The target is a DUF4166 domain-containing protein from Methylomonas sp. LWB.

Target sequence: MLDSQLLGVKDMIEAVGGFLGKTLGTLVGPIWRYLIATFQRPRIRLTKAPKNLLEHLTPAVSQDRVRELLGPAHQVIDQYWFYRFADALVQLEFRKGGGAKSVALGLVGKRKEHRFPVPNFKKSLGQLSIADVKCEGSMLRYRDSLRHREILVEVRLGPTGAWSYWTYGAMMAFGSQALHESLFEWDTKSNCLITDPSLVLVNWIAISDGGDEVYFDWSMA

Starting minibinder sequence: MRKYKVEVELYEEENEEGEMETVILIQVFNEDGDLKQNPRLPESFSKEQVDVAIQLTKLYLDAQ

Co-folded model of the target and the binder:
């Protein structure tokens, strides 16, 4: 039984150099240094995202349709596509060989423009509050990570047999000035929101046709 | 090495200073048609440099 060797970055450079021969091998180092920066760094565009994206980005959307709307993906990690615009981060999770399982949109920067109306509400992302989206049968969930804290409302919407799963998120970054954030206090002892829910603004949203939890990767912002 | 399909095109997009520039866009797909990586190279890269970049991208993906 043959095992594939795991190649580190240095070993990969040496393997390609040997494969290409000595003449082309001298190009490997310079080109690799260029490529690794591309693979590992977020790219922020100065262009704003298209308006009204939530009208167009829904589960099952095809890769071709997304490229028509947003252009080539700004970054690809496994099944995820990311687009980082001046005012938004877009995350799409694709099924193997298929359309999107989930789509997510989050506000970035400190702009006050309201460019993304939220379906079924007369408010846009950044105007909508936790109070607006919390309904009977929905529960507040709290997530804590190294760089941010979030409050989530997850609801199931749509007709019987064609449900979609909506996540409304309020993300508060720890000390970050680069991300659009929503301010709130959560009491971990009582497991409840202290801040008035009408004052806690929804700054990201996800729509999925799978039942699995959607994790929005704010590190891509 | 796994099999990949590669598409290469000239593509106009915004650079870090907000100016439109033309890049060589490489899109690497797996056998199922899933996009796995799409690096951008300077338009000035020669065919030889592009070929090296493609091979390096494939090896990077195989090491993941």
């Amino acid at each position: 039984m043959l095992d594939s060797q795991l190649l580190g970055v240095k070993d990969m450079i040496e393997a390609v150099g040997g494969f290409l021969g000595k003449t082309l091998g001298t190009l490997v180092g310079p080109i690799w240094r260029y490529l690794i920066a591309t693979f590992q760094r977020p790219r922020i565009r100065l262009t704003k995202a298209p308006k009204n994206l939530l009208e167009h980005l829904t589960p099952a959307v095809s890769q071709d349709r997304v490229r028509e709307l947003l252009g080539p993906a700004h970054q690809v990690i496994d099944q995820y596509w990311f687009y980082r615009f001046a005012d938004a981060l877009v995350q799409l999770e694709f099924r193997k060989g298929g359309g999107a399982k989930s789509v997510a949109l989050g506000l970035v920067g400190k702009r006050k423009e309201h460019r993304f109306p939220v379906p079924n509400f007369k408010k846009s992302l950044g105007q909508l509050s936790i109070a607006d989206v919390k309904c009977e049968g929905s529960m507040l969930r709290y997530r804590d990570s190294l760089r941010h804290r979030e409050i989530l409302v997850e609801v199931r919407l749509g007709p019987t047999g064609a449900w979609s799963y909506w996540t409304y998120g309020a993300m508060m970054a720890f000390g970050s000035q680069a991300l659009h954030e929503s301010l709130f206090e959560w009491d971990t002892k009582s497991n409840c929101l202290i801040t008035d829910p009408s004052l806690v603004l929804v700054n990201w949203i996800a729509i999925s046709d799978g039942g699995d939890e959607v994790y929005f990767d704010w590190s891509m912002a | 090495m796994r099999k990949y399909k590669v598409e290469v095109e000239l593509y106009e997009e915004e650079n870090e200073e907000g100016e439109m520039e033309t890049v060589i866009l490489i899109q690497v797909f797996n056998e199922d048609g899933d996009l796995k990586q799409n690096p951008r190279l300077p338009e000035s890269f020669s065919k030889e440099q592009v070929d090296v970049a493609i091979q390096l991208t494939k090896l990077y993906l195989d090491a993941q």

All structures here are computed, and calculation rather than experiment decides whether a change strengthens binding, weakens it or leaves it alone.

## Trial 1: D34L

Problem: The starting design is the first template, the best design so far. Its loop residue D34 lies against target K96 and hydrogen-bonds to the backbone of target G97. What does D34L do?

Solution: Predicted affinity is far lower, and the complex cannot be modelled with confidence. Leucine has neither a hydrogen-bonding side chain nor a negative charge to complement the lysine, which probably explains the loss. D34 stays.

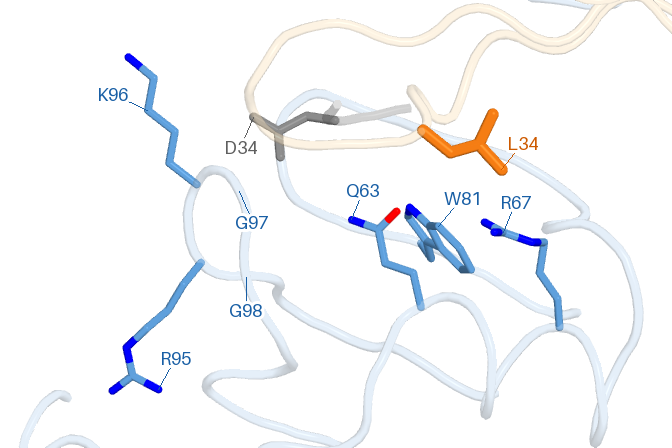
D34L near target K96 and G97, with the variant laid onto the template's pose; the old side chain is gray, the new one orange and target residues blue. In every panel, a dashed line is a polar contact in that particular model; the text counts only contacts that most of the models share.

## Trial 2: K3T, E12P, A63Y

Problem: Binder K3 in a loop, E12 in the first strand and A63 at the helix's end make no lasting target contact. How do K3T, E12P and A63Y fare together?

Solution: They are predicted to boost binding, and all three enter the template. T3 and P12 remain off the interface, while Y63 packs against target M12. An aromatic ring on methionine plausibly extends the hydrophobic contact, but no mutation is tested alone, so the credit is shared.

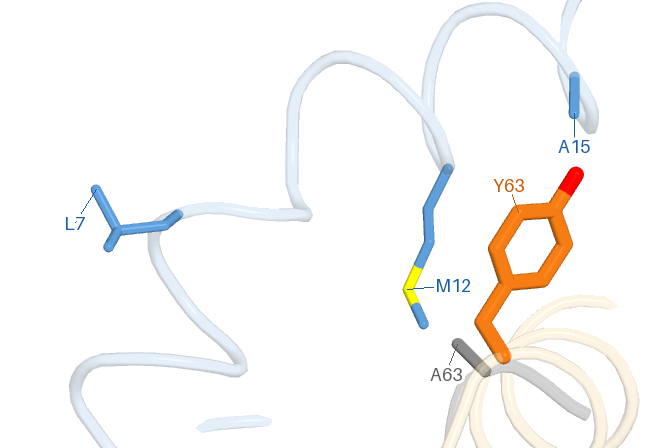
A63Y with target L7, M12 and A15.

## Trial 3: Y11D, K36L, L56I

Problem: Binder Y11, in the first strand, rests on target P72, and loop residue K36 grazes target V76 and D78. In the binder helix, L56 packs against target V28, I31, W32 and L35. What follows from Y11D, K36L and L56I?

Solution: The variant is predicted to bind far more weakly, in a shifted pose. D11 pairs with target K110, L36 meets target R45, and I56 adds target I13 and F39 to its neighbors. Binder E13, E14 and E21 lose polar links to target R45, T47 and R43, respectively. The new contacts apparently fail to replace the original fit, though no single mutation can be blamed. The template stands.

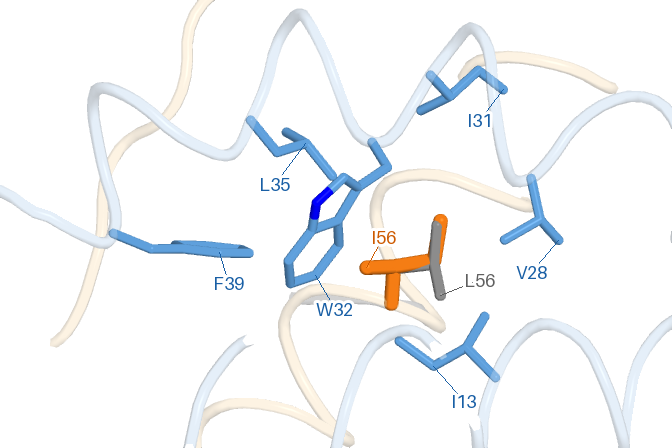
L56I with target I13, V28, I31, W32, L35 and F39, the old binder laid onto the new pose.

## Trial 4: D34L

Problem: In the current template, binder D34 still contacts target K96 and the G97 backbone. How does D34L fare in this background?

Solution: It is again computed to be strongly unfavorable, with no reliable pose. The mutations adopted in trial 2 apparently cannot make up for the missing hydrogen bond and charge, so aspartate remains.

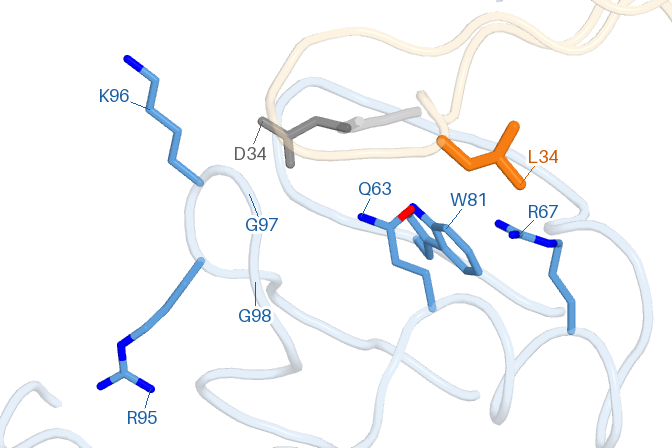
D34L near target K96 and G97, the variant laid onto the template's pose.

## Trial 5: Q37T

Problem: Binder loop residue Q37 packs against target F39 and hydrogen-bonds to the backbone of target V76. What is the effect of Q37T?

Solution: Predicted affinity is lower. T37 only brushes those residues, and binder T57 also loses contact with F39. Threonine is polar, but probably too short to span the gap as glutamine does. Q37 is kept.

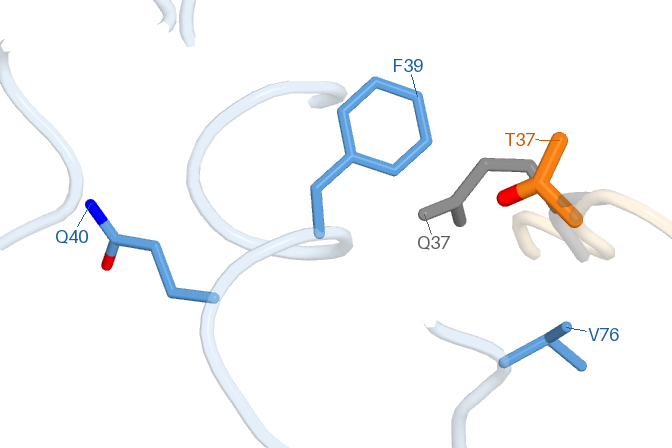
Q37T with target F39, Q40 and V76.

## Trial 6: Q55E

Problem: Q55, in the binder helix, makes only glancing contact with target L20. Does Q55E change anything?

Solution: Predicted binding is essentially unchanged, and the template stays. E55 has no steady target partner, and the salt bridge from binder E21 to target R43 disappears at no evident cost. This position seems peripheral enough to tolerate a charge.

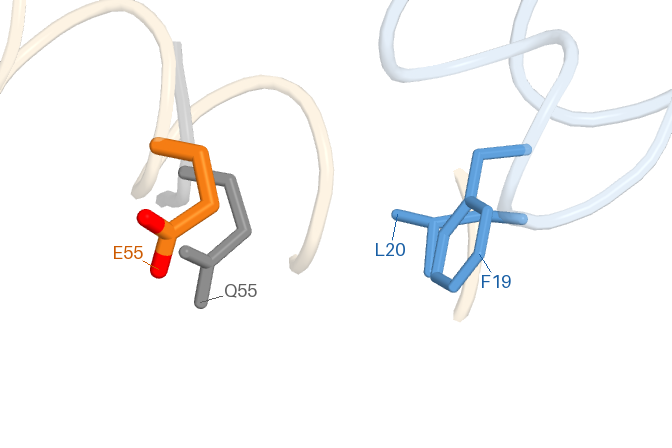
Q55E with target F19 and L20.

## Trial 7: E17K, D32E, N38A

Problem: In the binder's loops, E17 skims target L46, D32 forms a salt bridge with target K96, and N38 hydrogen-bonds to the backbone of target A73. What do E17K, D32E and N38A do?

Solution: The set is far inferior by the score and is dropped. K17 still skims L46, E32 loses the salt bridge and just reaches target G97, and A38 cannot make the side-chain hydrogen bond. Either polar loss could matter, but their effects cannot be separated.

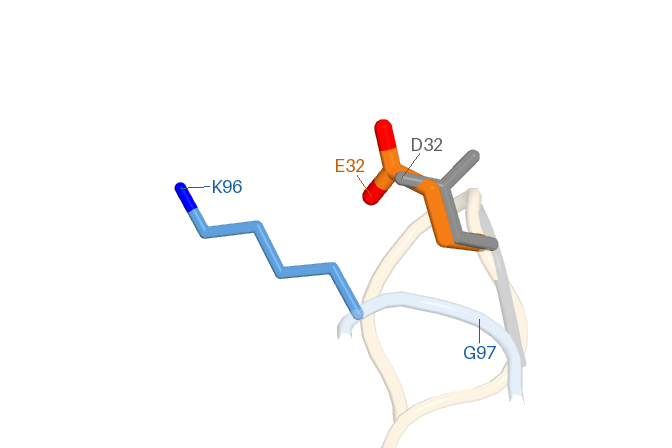
D32E with target K96 and G97.

## Trial 8: E17A, L35F, L56S

Problem: In the binder's loops, E17 lightly touches target L46, and L35 packs against target V76 and W81. Binder L56 sits on the helical patch of target V28, I31, W32 and L35. How do E17A, L35F and L56S fare?

Solution: They are predicted to diminish binding sharply, and no dependable pose emerges. Serine would leave a polar stub facing a greasy surface, and phenylalanine might crowd W81, but neither idea is tested separately. None of the three is kept.

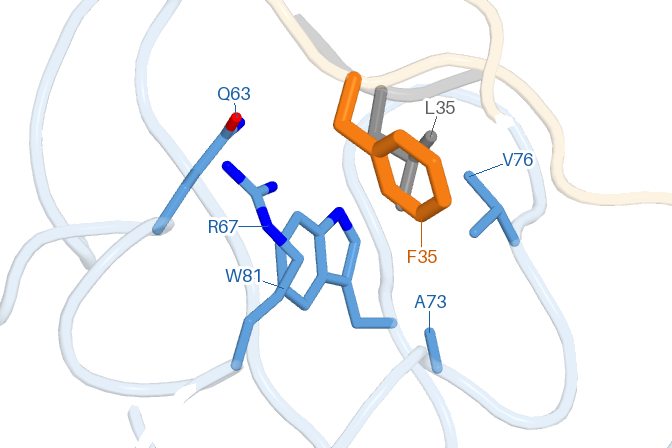
L35F with target Q63, R67, A73, V76 and W81.

## Trial 9: N15P

Problem: N15, in the binder's first strand, is in marginal contact with target R43. What happens with N15P?

Solution: Predicted affinity is much lower, so N15 stays. P15 has no steady contact, and hydrogen bonds from binder E14 to target T47 and from binder Q37 to target V76 vanish. Proline lacks a backbone NH and restricts the chain, so it may distort the strand that positions E14.

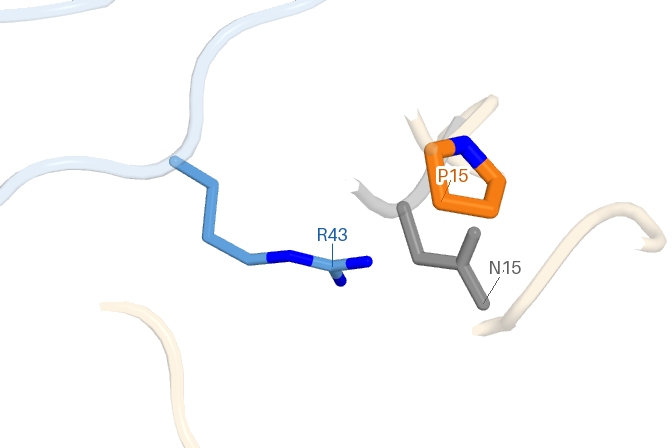
N15P with target R43.

## Trial 10: Y60L

Problem: Y60, in the binder helix, packs against target W32 and F39. What does Y60L do?

Solution: The variant is predicted to bind more tightly and becomes the template. L60 keeps the F39 contact. Elsewhere, binder E14 gains hydrogen bonds to the backbone of target R43 and L46 and packs on target R45, while binder Q37 loses its F39 and V76 contacts and binder E21 its salt bridge. Leucine may fit this hydrophobic spot in a way that lets the binder settle better, though the local contacts alone do not explain the gain.

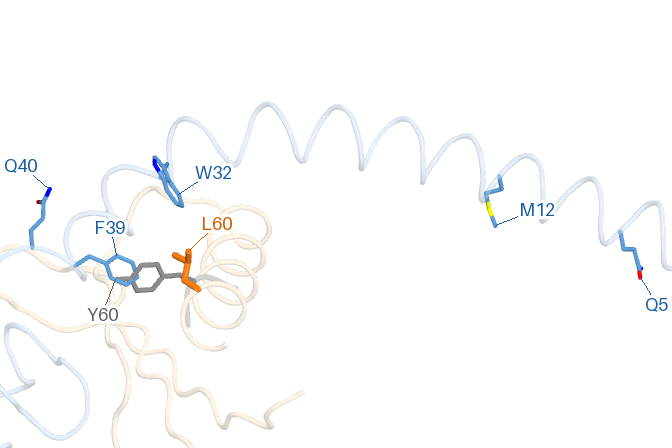
Y60L with target Q5, M12, W32, F39 and Q40.

## Trial 11: D34L

Problem: With L60 now in the template, binder D34 retains its contacts with target K96 and G97. What does D34L do here?

Solution: Predicted affinity is once more far lower, and the pose is uncertain. The same result in three backgrounds suggests that aspartate's polar grip on this target loop is central. It is retained.

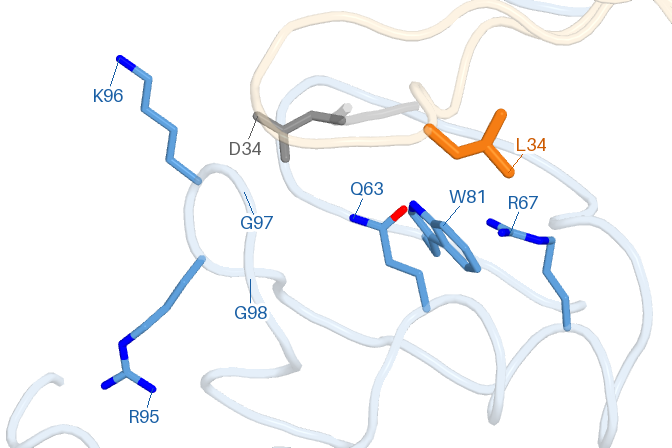
D34L near target K96 and G97, the variant laid onto the template's pose.

## Trial 12: K36L

Problem: Binder loop residue K36 only grazes target V76 and D78. How does K36L fare on its own?

Solution: It is computed to be highly unfavorable, with no trustworthy pose, and K36 stays. Such light contacts do not explain the size of the loss. Lysine may offer a longer-range attraction to D78 or help the loop hold its shape. This mutation could also account for the result of trial 3.

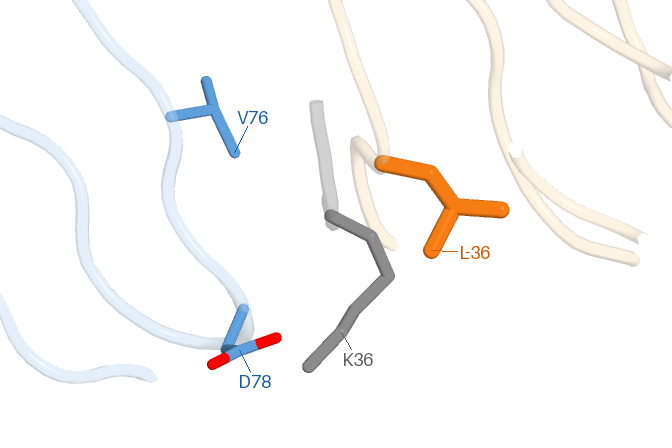
K36L with target V76 and D78.

## Trial 13: L60V

Problem: L60, in the binder helix, rests against target F39. What is the effect of L60V?

Solution: Valine is inferior by the score, so L60 remains. Yet V60 touches target M12, V16, W32 and F39, and binder Q37 regains its F39 and V76 contacts while leaving target T38. The wider contacts do not account for the decline. Leucine may offer the best fit between bulky tyrosine and short valine, whose β-branching also suits a helix less well.

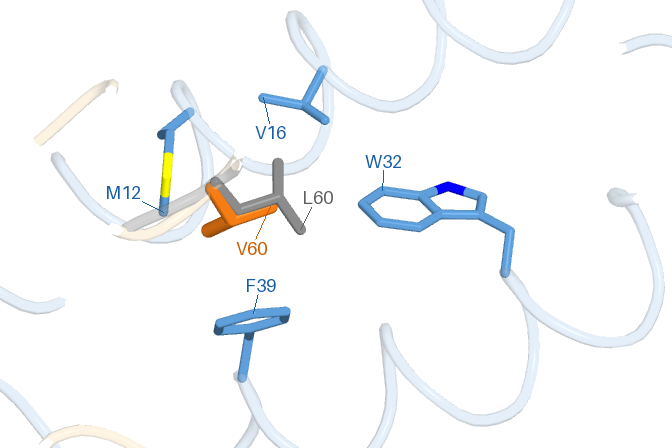
L60V with target M12, V16, W32 and F39, the old binder laid onto the new pose.

## Trial 14: L35R

Problem: Binder L35 reaches from its loop to target V76 and W81. What follows from L35R?

Solution: The mutation is predicted to diminish binding greatly, leaving no confident placement for the binder. Arginine would put a long, charged side chain on a hydrophobic patch near target R67. Together with trial 8, this suggests that the site suits a medium-sized aliphatic residue. Leucine stays.

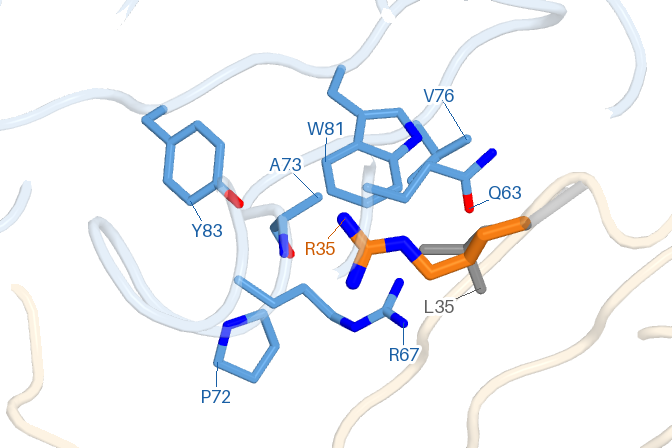
L35R near target R67, V76 and W81, the variant laid onto the template's pose.

## Trial 15: K36E, F45L, V52L

Problem: In the binder's loops, K36 brushes target V76 and D78, and F45 packs against target I31 and Y34. V52, in the binder helix, contacts target L27 and I31. What do K36E, F45L and V52L do?

Solution: Predicted affinity is far lower, no reliable pose is found, and the template stands. Glutamate might repel D78, consistent with the sensitivity of position 36 in trial 12. The other mutations could disturb hydrophobic packing, but their individual effects are unknown.

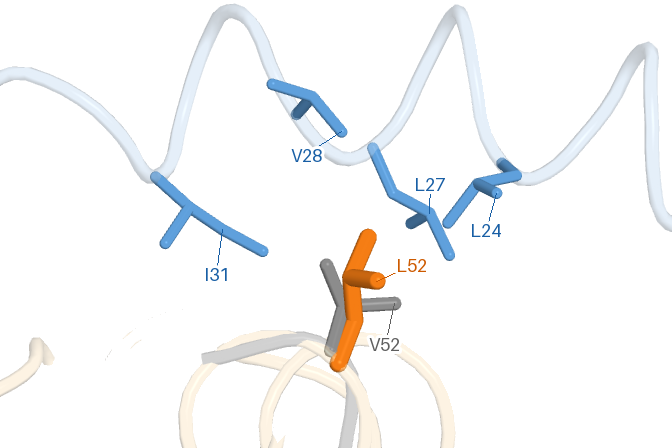
V52L with target L24, L27, V28 and I31, the variant laid onto the template's pose.

## Trial 16: Q49M

Problem: Q49, in the binder helix, lies against target L27 and I31. How does Q49M fare?

Solution: Methionine is superior by the score and joins the template. M49 touches the same residues, while binder E9 gains a salt bridge and binder Q27 a hydrogen bond, both with target R67. Replacing a polar amide with a flexible nonpolar chain probably suits the leucine and isoleucine it covers.

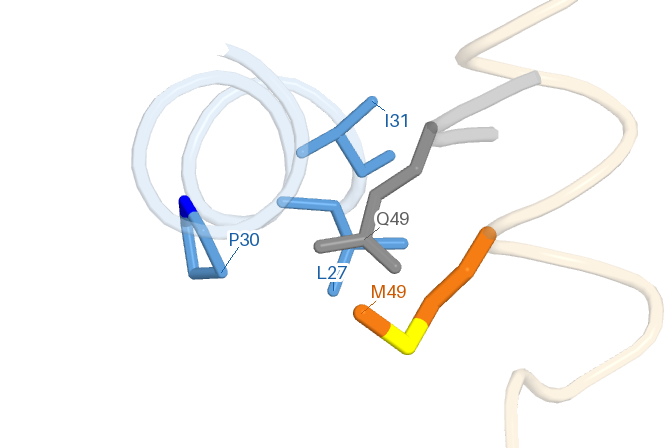
Q49M with target L27, P30 and I31.

## Trial 17: Q37E

Problem: Binder loop residue Q37 now packs against target T38. What happens with Q37E?

Solution: The variant is predicted to bind much more weakly, and its pose is unresolved. Glutamate has nearly the same shape, but carries a charge and cannot donate a side-chain hydrogen bond. Along with Q37T, this suggests a need for both reach and a neutral amide. Q37 stays.

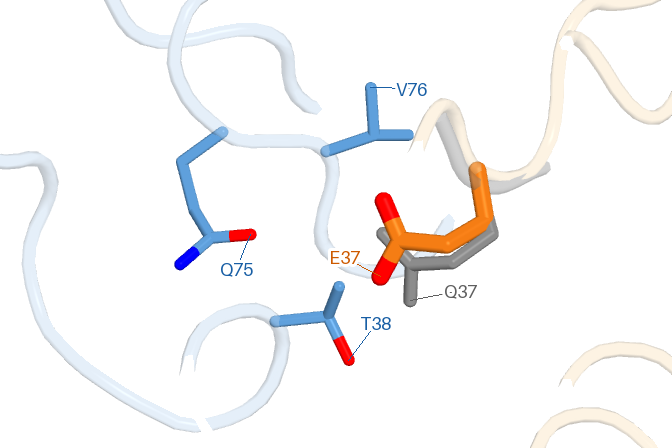
Q37E with target T38, Q75 and V76, the variant laid onto the template's pose.

## Trial 18: E48D

Problem: E48, in the binder helix, makes slight contact with target L27. What does E48D do?

Solution: It is computed to be strongly unfavorable and is not kept. D48 has no steady target contact, and binder E9 and Q27 lose their links to target R67. The local change hardly explains so large an effect, though aspartate's poorer helix propensity may contribute.

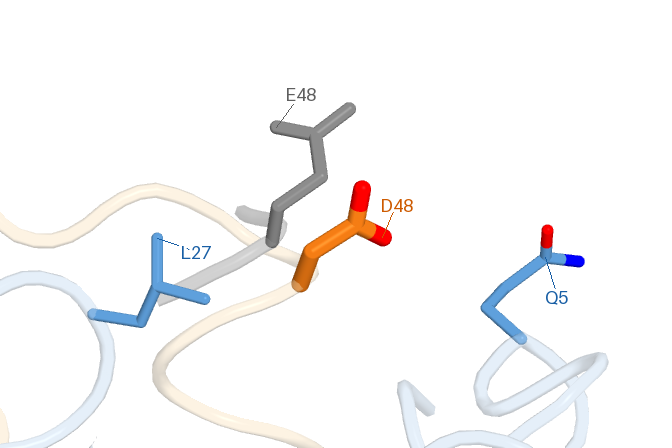
E48D with target Q5 and L27.

## What this target wants

The best design comes from trial 16 and carries K3T, E12P, Q49M, Y60L and A63Y. Its predicted affinity is far higher than that of the start, and its interface is modelled with confidence.

Final sequence: MRTYKVEVELYPEENEEGEMETVILIQVFNEDGDLKQNPRLPESFSKEMVDVAIQLTKLLLDYQ

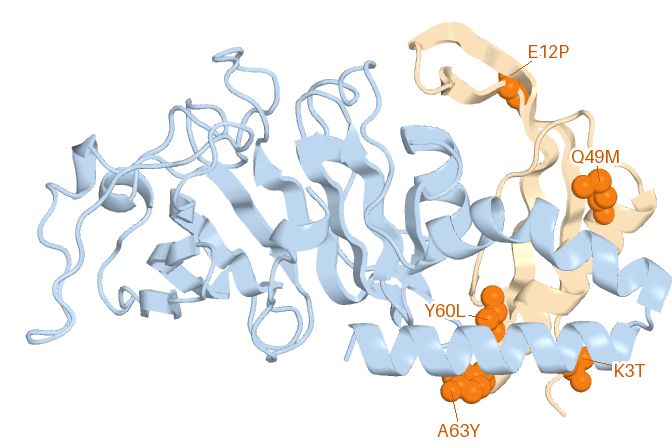
The final complex, with the target pale blue, the binder pale orange and side chains that differ from the start as orange spheres.

The predictions favor a hydrophobic binder face against the target's helices. Binder F45, M49, V52 and L56 cover the area around target L27, V28, I31 and Y34, while L59, L60 and Y63 continue toward target M12, V16, W32 and F39. Fit appears to matter more than bulk: methionine is preferred to glutamine at 49, and leucine to tyrosine or valine at 60.

In the binder's central loop, the models favor aspartate at 34 for target K96 and G97, leucine at 35 for target V76 and W81, lysine at 36 and glutamine at 37. Binder N38 and R40 hydrogen-bond to the backbone of target A73, though neither is tested alone.

The binder's strands supply a largely polar edge. E13 pairs with target R45, E14 and N15 hydrogen-bond along target R43 to T47, and E9 and Q27 engage target R67, while Y11 and L25 cover target P72.

The predictions argue against leucine at binder positions 34 and 36, arginine at 35, threonine or glutamate at 37, proline at 15 and aspartate at 48. Light contact does not make a residue safe to change: Q55E is tolerated, but replacing N15, K36 or E48 brings large predicted losses.